Target, the sulfurtransferase complex subunit TusB from unclassified Nitrospinota: MKILHILRDPNNKYAIEAITSHGIDNETELILMHDAVYLKISCAGVKTFACKNDVDTRGIKSAWETIDYDDIIKKVFESDLVTCW

Starting minibinder, 66 residues: GYEIPIDKENKEKVGQEEKDDYVLAPIRKKDGTPGIIKLNLDPDKPPLQVAFLDKNGNYVDESYSQ

Co-folded model of the target and the binder:
Amino acid sequence: MKILHILRDPNNKYAIEAITSHGIDNETELILMHDAVYLKISCAGVKTFACKNDVDTRGIKSAWETIDYDDIIKKVFESDLVTCW
Amino acid sequence: GYEIPIDKENKEKVGQEEKDDYVLAPIRKKDGTPGIIKLNLDPDKPPLQVAFLDKNGNYVDESYSQ
């Protein structure tokens, strides 16, 4: 089962704990958008990406592989479940 | 938070269009029912919506809350 998480709030500690929990038994990916692109904390077992547009508009060096909107939509379509936080 | 099941085997992506405040991907079920995947770029909107047209021409979201 392939689960994709989308997170926009870097302060949502509940979401971070839940996302890490899902990675134990599933193929789990995480897309960081908006201010969540500032996050440096890695979720063990969760492949994490940052929205390229949000990284670029903020002028930061991403800790994560960046992906454009086309790739984000592709990941949504390829998932079995998307969870939004 | 909320969850959206993606039934990728019963849906196909038809195209994609980018606007200032959203990215829209038209989709279609195997039975021909048109729908959309919408990625909202406005933080005051839900980040992702998946919806299909009903018989009256209204979009009905596919999601459930956690």
């Amino acid at each position: 089962m392939k689960i994709l998480h989308i997170l926009r709030d870097p302060n949502n500690k509940y979401a971070i704990e839940a996302i890490t929990s899902h990675g134990i038994d599933n193929e789990t990916e995480l897309i960081l958008m908006h201010d969540a692109v500032y996050l440096k904390i890695s979720c063990a077992g969760v492949k994490t990406f940052a929205c390229k547009n949000d990284v670029d508009t903020r002028g930061i060096k991403s800790a994560w592989e960046t992906i454009d909107y086309d790739d984000i939509i592709k990941k949504v379509f390829e998932s079995d479940l998307v969870t939004c936080w | 938070g909320y969850e959206i099941p993606i039934d990728k085997e019963n849906k196909e992506k038809v195209g994609q269009e980018e606007k200032d405040d959203y990215v829209l991907a038209p989709i279609r079920k195997k039975d021909g029912t048109p729908g959309i995947i919408k990625l909202n770029l406005d933080p005051d909107k839900p980040p992702l919506q998946v919806a299909f047209l009903d018989k009256n021409g209204n979009y009905v979201d596919e999601s459930y809350s956690q």

The site on TusB combines a largely hydrophobic helix face (Y69, I72, I73, V76, F77), a strand from L81 to C84, and loops carrying R8, M33 and H34. Acidic D70, E78 and D80 border it.

All structures and binding effects here come from computation, not measurement. Each round is compared with the parent sequence, the best design so far, and substitutions are carried forward only where stated.

## Round 1

What does A25->M do in the binder's third strand?

Prediction: It is predicted to weaken binding. Alanine only grazes target I73, while methionine contacts I73 and F77. However, binder K13 loses its salt bridge to target D70 and its contact with F77, suggesting that the added bulk displaces a neighbour.

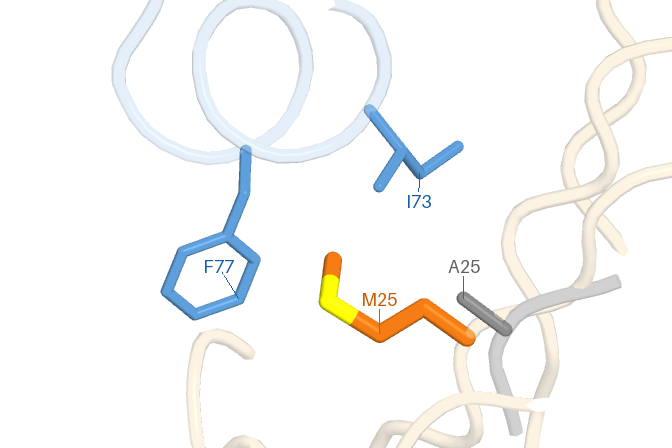
A25->M near target I73 and F77, with the old side chain gray, the new one orange and target residues blue. In every panel, a dashed line is a polar contact in that particular model; the text goes by what most predictions agree on, which may be fewer bonds.

## Round 2

How does the loop substitution P47->Q fare?

Prediction: Modelled binding is essentially unchanged. Glutamine keeps proline's contacts with target R8 and C84, reaches target I6, and hydrogen-bonds to R8 and the W85 backbone. These bonds may merely repay the cost of shedding water.

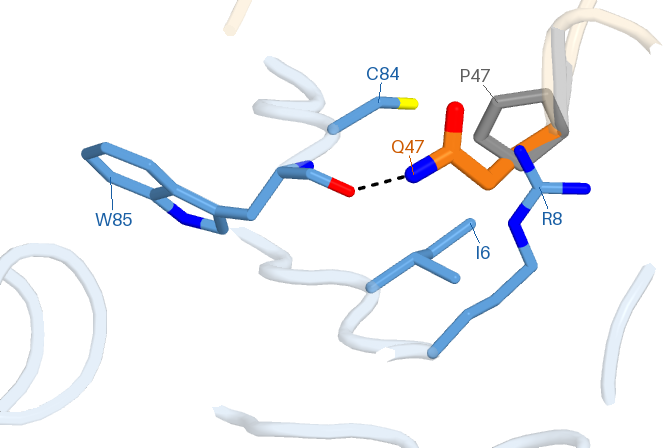
P47->Q with target I6, R8, C84 and W85.

## Round 3

What follows from Q16->P in a loop?

Prediction: Weaker binding is expected. Contact shifts from target I73 to D70, and binder K13 loses its salt bridge. Proline's rigid backbone may reshape the loop at a cost that new hydrophobic contacts elsewhere do not cover.

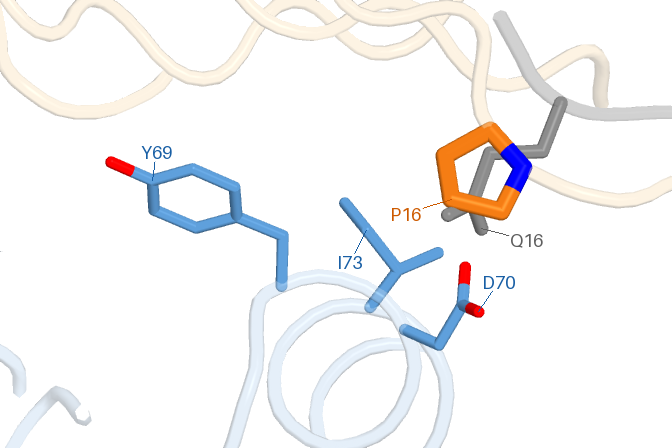
Q16->P with target Y69, D70 and I73.

## Round 4

How does reversing a loop charge with E18->R affect binding?

Prediction: It is predicted to weaken binding greatly. Glutamate lies against target Y69, but the arginine variant cannot be placed reliably. The contacts do not explain this, especially with acidic target D70 nearby.

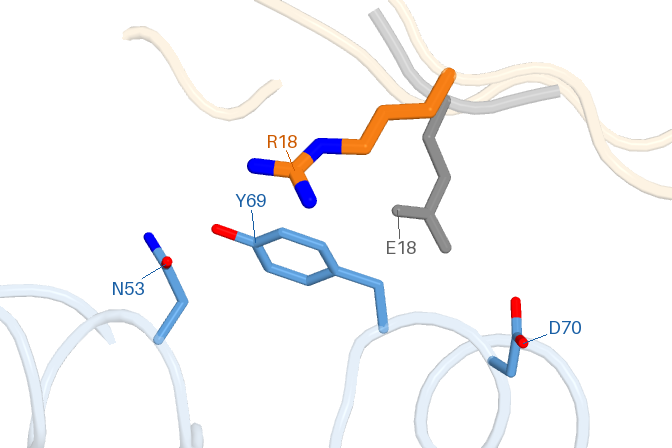
E18->R with target N53, Y69 and D70.

## Round 5

What happens with I6->S, just after the first strand?

Prediction: Computed binding falls sharply, and no dependable complex emerges. Isoleucine contacts target V82 while its backbone hydrogen-bonds to D80. Small, polar serine probably removes the hydrophobic support for that pairing.

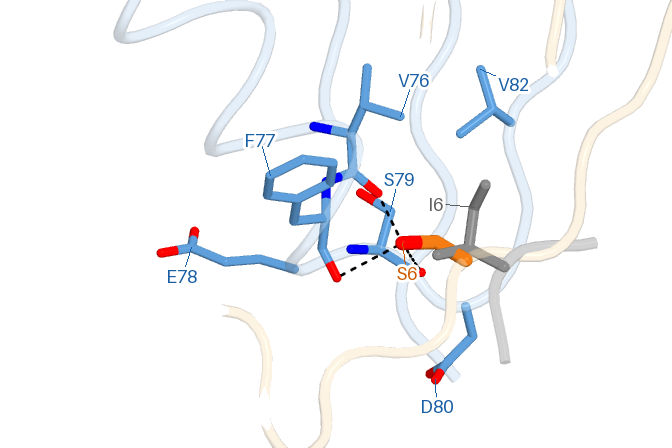
I6->S with target V76, F77, D80 and V82.

## Round 6

How does the first strand respond to I4->W?

Prediction: Much weaker binding is predicted, with the binder's placement uncertain. Isoleucine pairs backbone to backbone with target V82, and the large indole may not fit beside the paired strands.

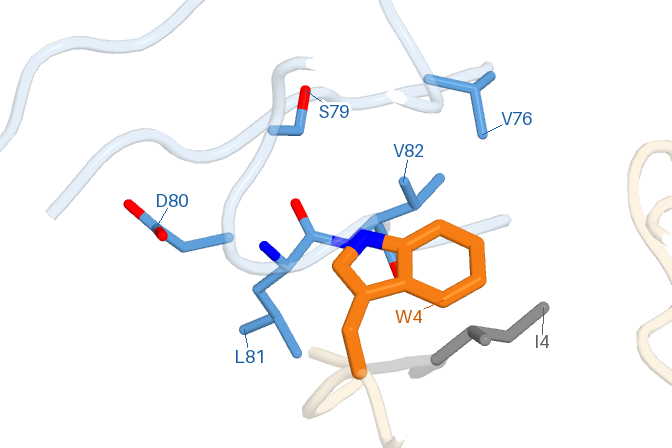
I4->W laid onto the parent's pose, with target V76, L81 and V82.

## Round 7

What comes of P43->Q + P47->K in one loop?

Prediction: Together they are predicted to weaken binding severely, leaving no trustworthy pose. Both prolines engage target R8, with binder P43 also touching target H34. Lost rigidity or repulsion between lysine and R8 could contribute, but neither substitution is tested alone.

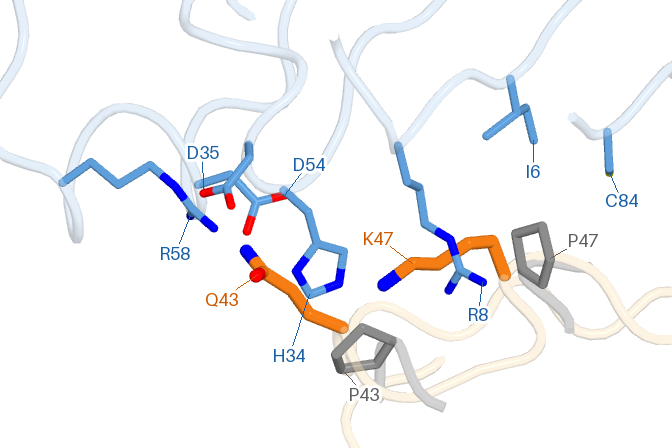
P43->Q + P47->K laid onto the parent's pose, with target R8, H34 and C84.

## Round 8

What is the effect of I6->W + K13->M, in a loop and the second strand?

Prediction: Binding is expected to weaken. Tryptophan reaches target V76 and F77 but gives up V82 and the D80 backbone bond. Methionine loses lysine's salt bridge to target D70 and its F77 contact, only brushing I73. Either change could be responsible.

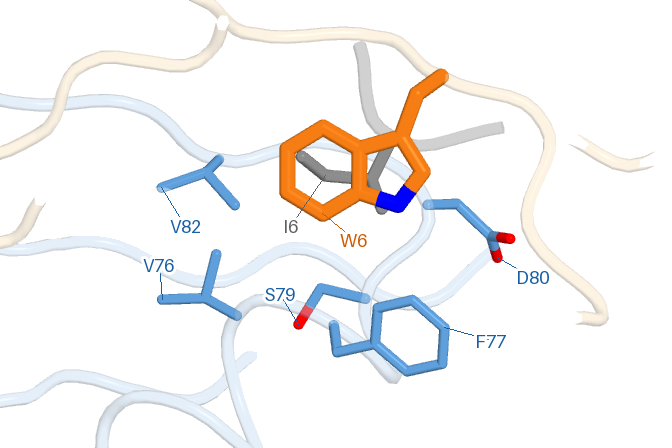
I6->W with target V76, F77, D80 and V82.

## Round 9

How does E3->T + E18->Q, in the first strand and a loop, compare?

Prediction: The pair is predicted to strengthen binding, and both enter the parent sequence. Threonine, which suits strands, keeps the contact with target L81 and forms a hydrogen bond to T83, which glutamate only touches. Binder residue 18 stays against target Y69. This round alone cannot divide the credit.

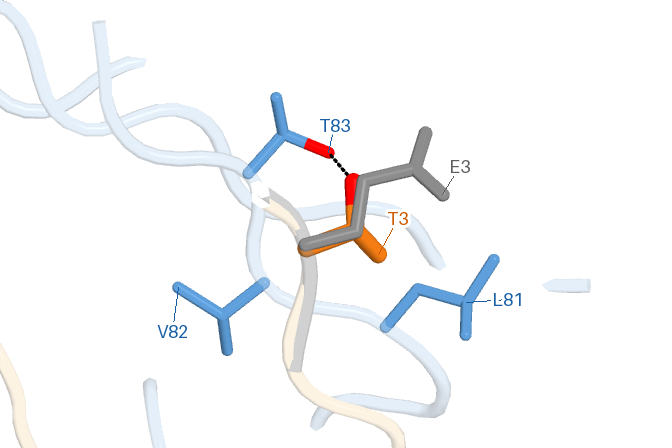
E3->T with target L81, V82 and T83.

## Round 10

What does the reversal Q18->E show?

Prediction: Computed binding stays about level, so the parent sequence keeps Q18. Both residues contact target Y69, although glutamate brings a like charge near D70. The previous gain therefore probably comes mainly from binder T3.

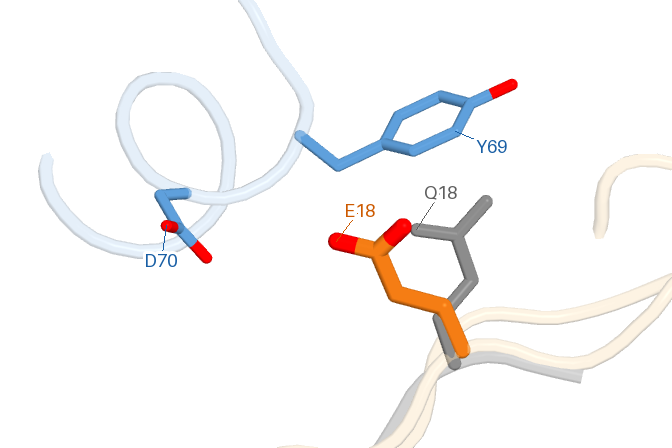
Q18->E with target Y69 and D70.

## Round 11

What does S65->P do in the sixth strand?

Prediction: Stronger binding is predicted, and P65 is carried forward. Neither residue steadily touches TusB. Elsewhere, binder K8 gains a hydrogen bond to the target E78 backbone, and binder Q16 and V23 gain contact with target I73. The effect seems indirect, perhaps through stiffening of the binder.

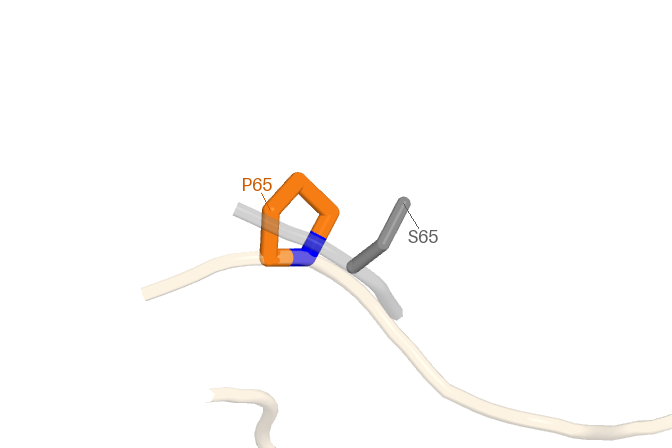
S65->P, with no target residue close enough to draw.

## Round 12

How does I4->M fare in the first strand?

Prediction: Modelled binding weakens greatly. The backbone bond to target V82 survives, but binder V23, I37 and Q66 lose contact with target I73, V76 and W85, respectively, while other contacts form. Together with the tryptophan result, this suggests that compact, beta-branched isoleucine helps position the strand.

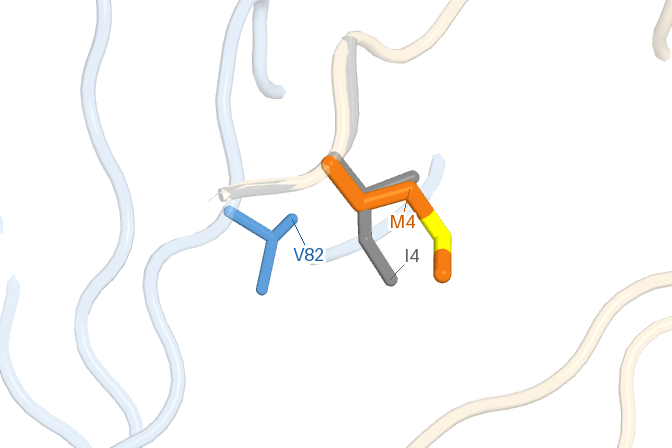
I4->M with target V82.

## Round 13

What results from L41->F in a loop?

Prediction: It is predicted to weaken binding substantially. Phenylalanine still meets target Y69, but the backbone hydrogen bond to target H34 disappears. Accommodating the ring may push the loop out of position.

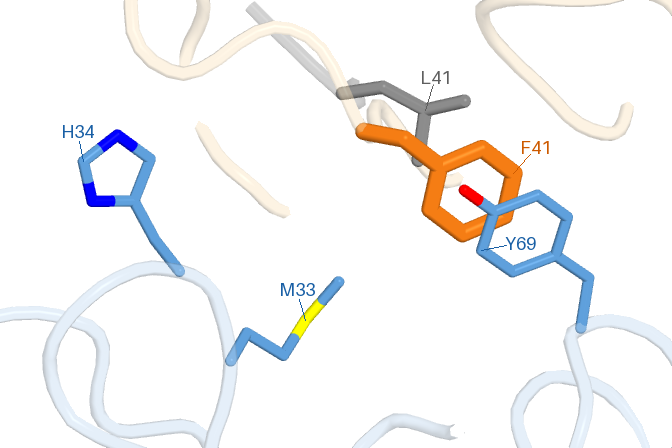
L41->F with target M33, H34 and Y69.

## Round 14

How does the third strand respond to V23->E?

Prediction: A large loss of binding is expected, and the complex is poorly defined. Valine nestles against target Y69 and I73. Glutamate would probably bury a charge on this hydrophobic patch, close to acidic D70.

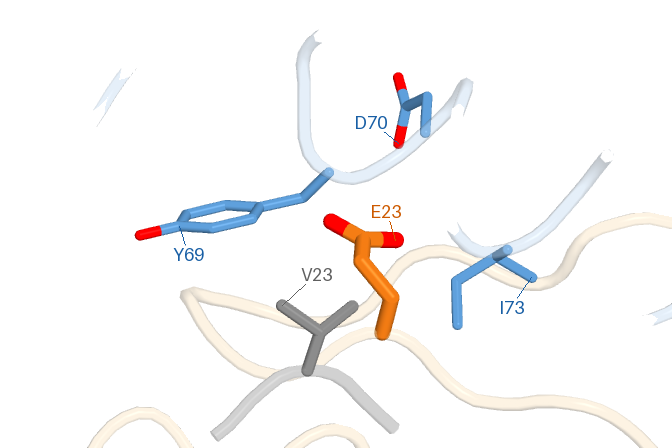
V23->E with target Y69, D70 and I73.

## Round 15

What follows from the loop substitution D7->E?

Prediction: Predicted binding holds steady. Neither residue makes lasting contact with TusB, so a longer side chain of the same charge plausibly matters little.

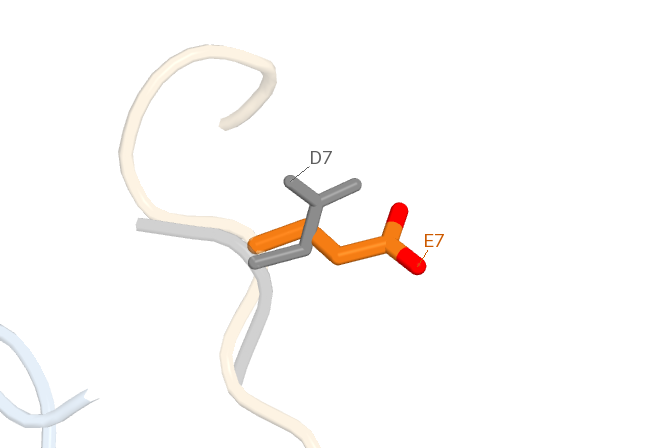
D7->E, with no target residue close enough to draw.

## Round 16

What does A25->R + L39->M do in the third and fourth strands?

Prediction: Computed binding is far weaker, with no reliable arrangement of the chains. In the parent sequence, L39 contacts target M33, I72 and I73, while A25 skims I73. Arginine may crowd position 25, as methionine seems to, but its effect cannot be separated from that of replacing leucine.

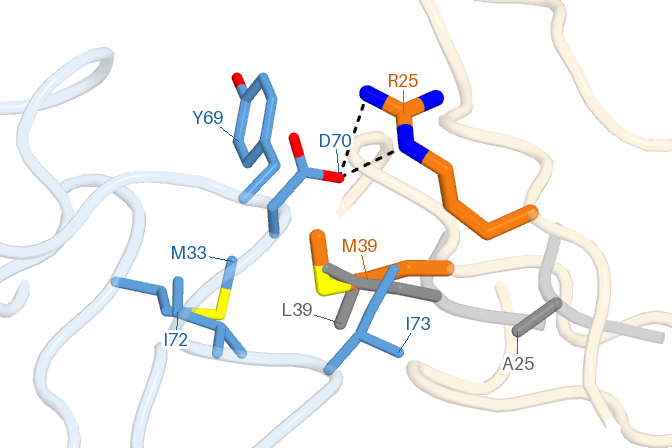
A25->R + L39->M with target M33, Y69, I72 and I73.

## Round 17

How does I6->V + E12->F, in a loop and the second strand, turn out?

Prediction: The combination is predicted to weaken binding sharply, and its pose is uncertain. Binder I6 contacts target F77 and V82 and bonds to the D80 backbone, whereas binder E12 scarcely reaches F77. Valine may underfill its space, or phenylalanine may disturb the strand.

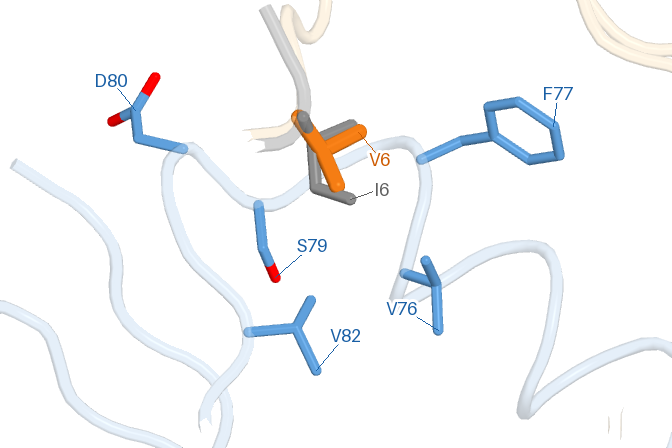
I6->V with target V76, F77, D80 and V82.

## Round 18

What happens with L48->K in the fifth strand?

Prediction: Expected binding drops steeply, with no convincing placement. Leucine sits among target I6, V76 and V82, a hydrophobic cluster that probably cannot accommodate lysine's charge.

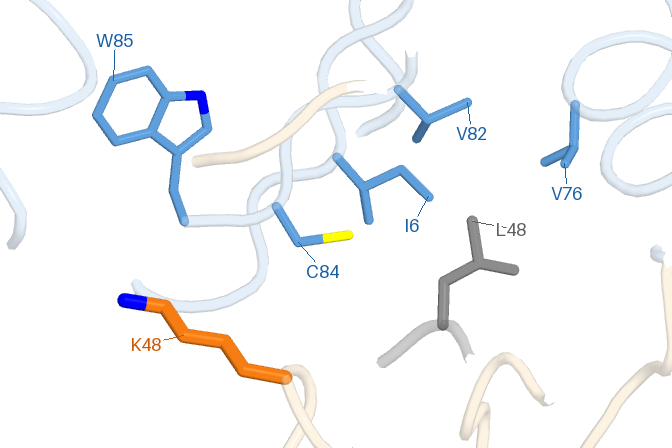
L48->K laid onto the parent's pose, with target I6, V76 and V82.

## Round 19

What is the effect of K11->L in the second strand?

Prediction: It is predicted to strengthen binding, and L11 is kept. Leucine touches target F77 less than lysine does, but binder I27 and I37 gain contact with that ring, and binder I6 shifts from target F77 to V76. The benefit may come from letting these neighbours settle against the helix.

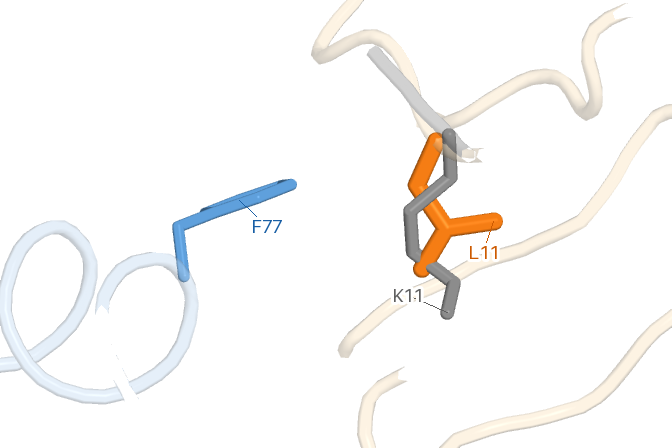
K11->L with target F77.

## What TusB wants from a binder

The best design carries E3->T + K11->L + E18->Q + S65->P and is predicted to bind far more strongly than the start: GYTIPIDKENLEKVGQEQKDDYVLAPIRKKDGTPGIIKLNLDPDKPPLQVAFLDKNGNYVDESYPQ

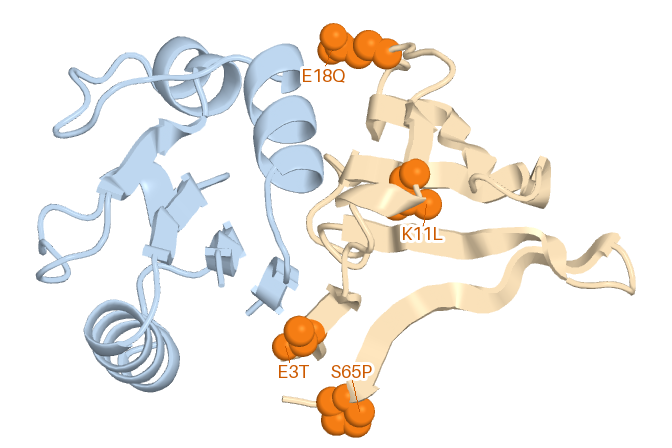
The final complex, with the target pale blue, the binder pale orange and side chains that differ from the start as orange spheres.

The predictions favor backbone pairing of binder Y2, I4 and I6 with target C84, V82 and D80. Isoleucine is preferred at binder positions 4 and 6, and threonine at 3 adds a hydrogen bond to target T83.

Over the target's helix and adjoining hydrophobic surface, they favor aliphatic side chains: binder V23, I27, I37, L39 and L48, with a small residue at 25, although I27 and I37 are never varied. The binder loop from L41 to P47 holds target H34 and R8, largely through backbone hydrogen bonds. Binder L11 and P65 appear to help indirectly, while position 18 accepts glutamine or glutamate, and 47 accepts proline or glutamine.

In the binder, the predictions argue against charge at 23 or 48, extra bulk at 25 or 41, arginine at 18, proline at 16, and the pair P43->Q + P47->K. New contacts alone do not ensure stronger predicted binding, particularly when they displace existing ones.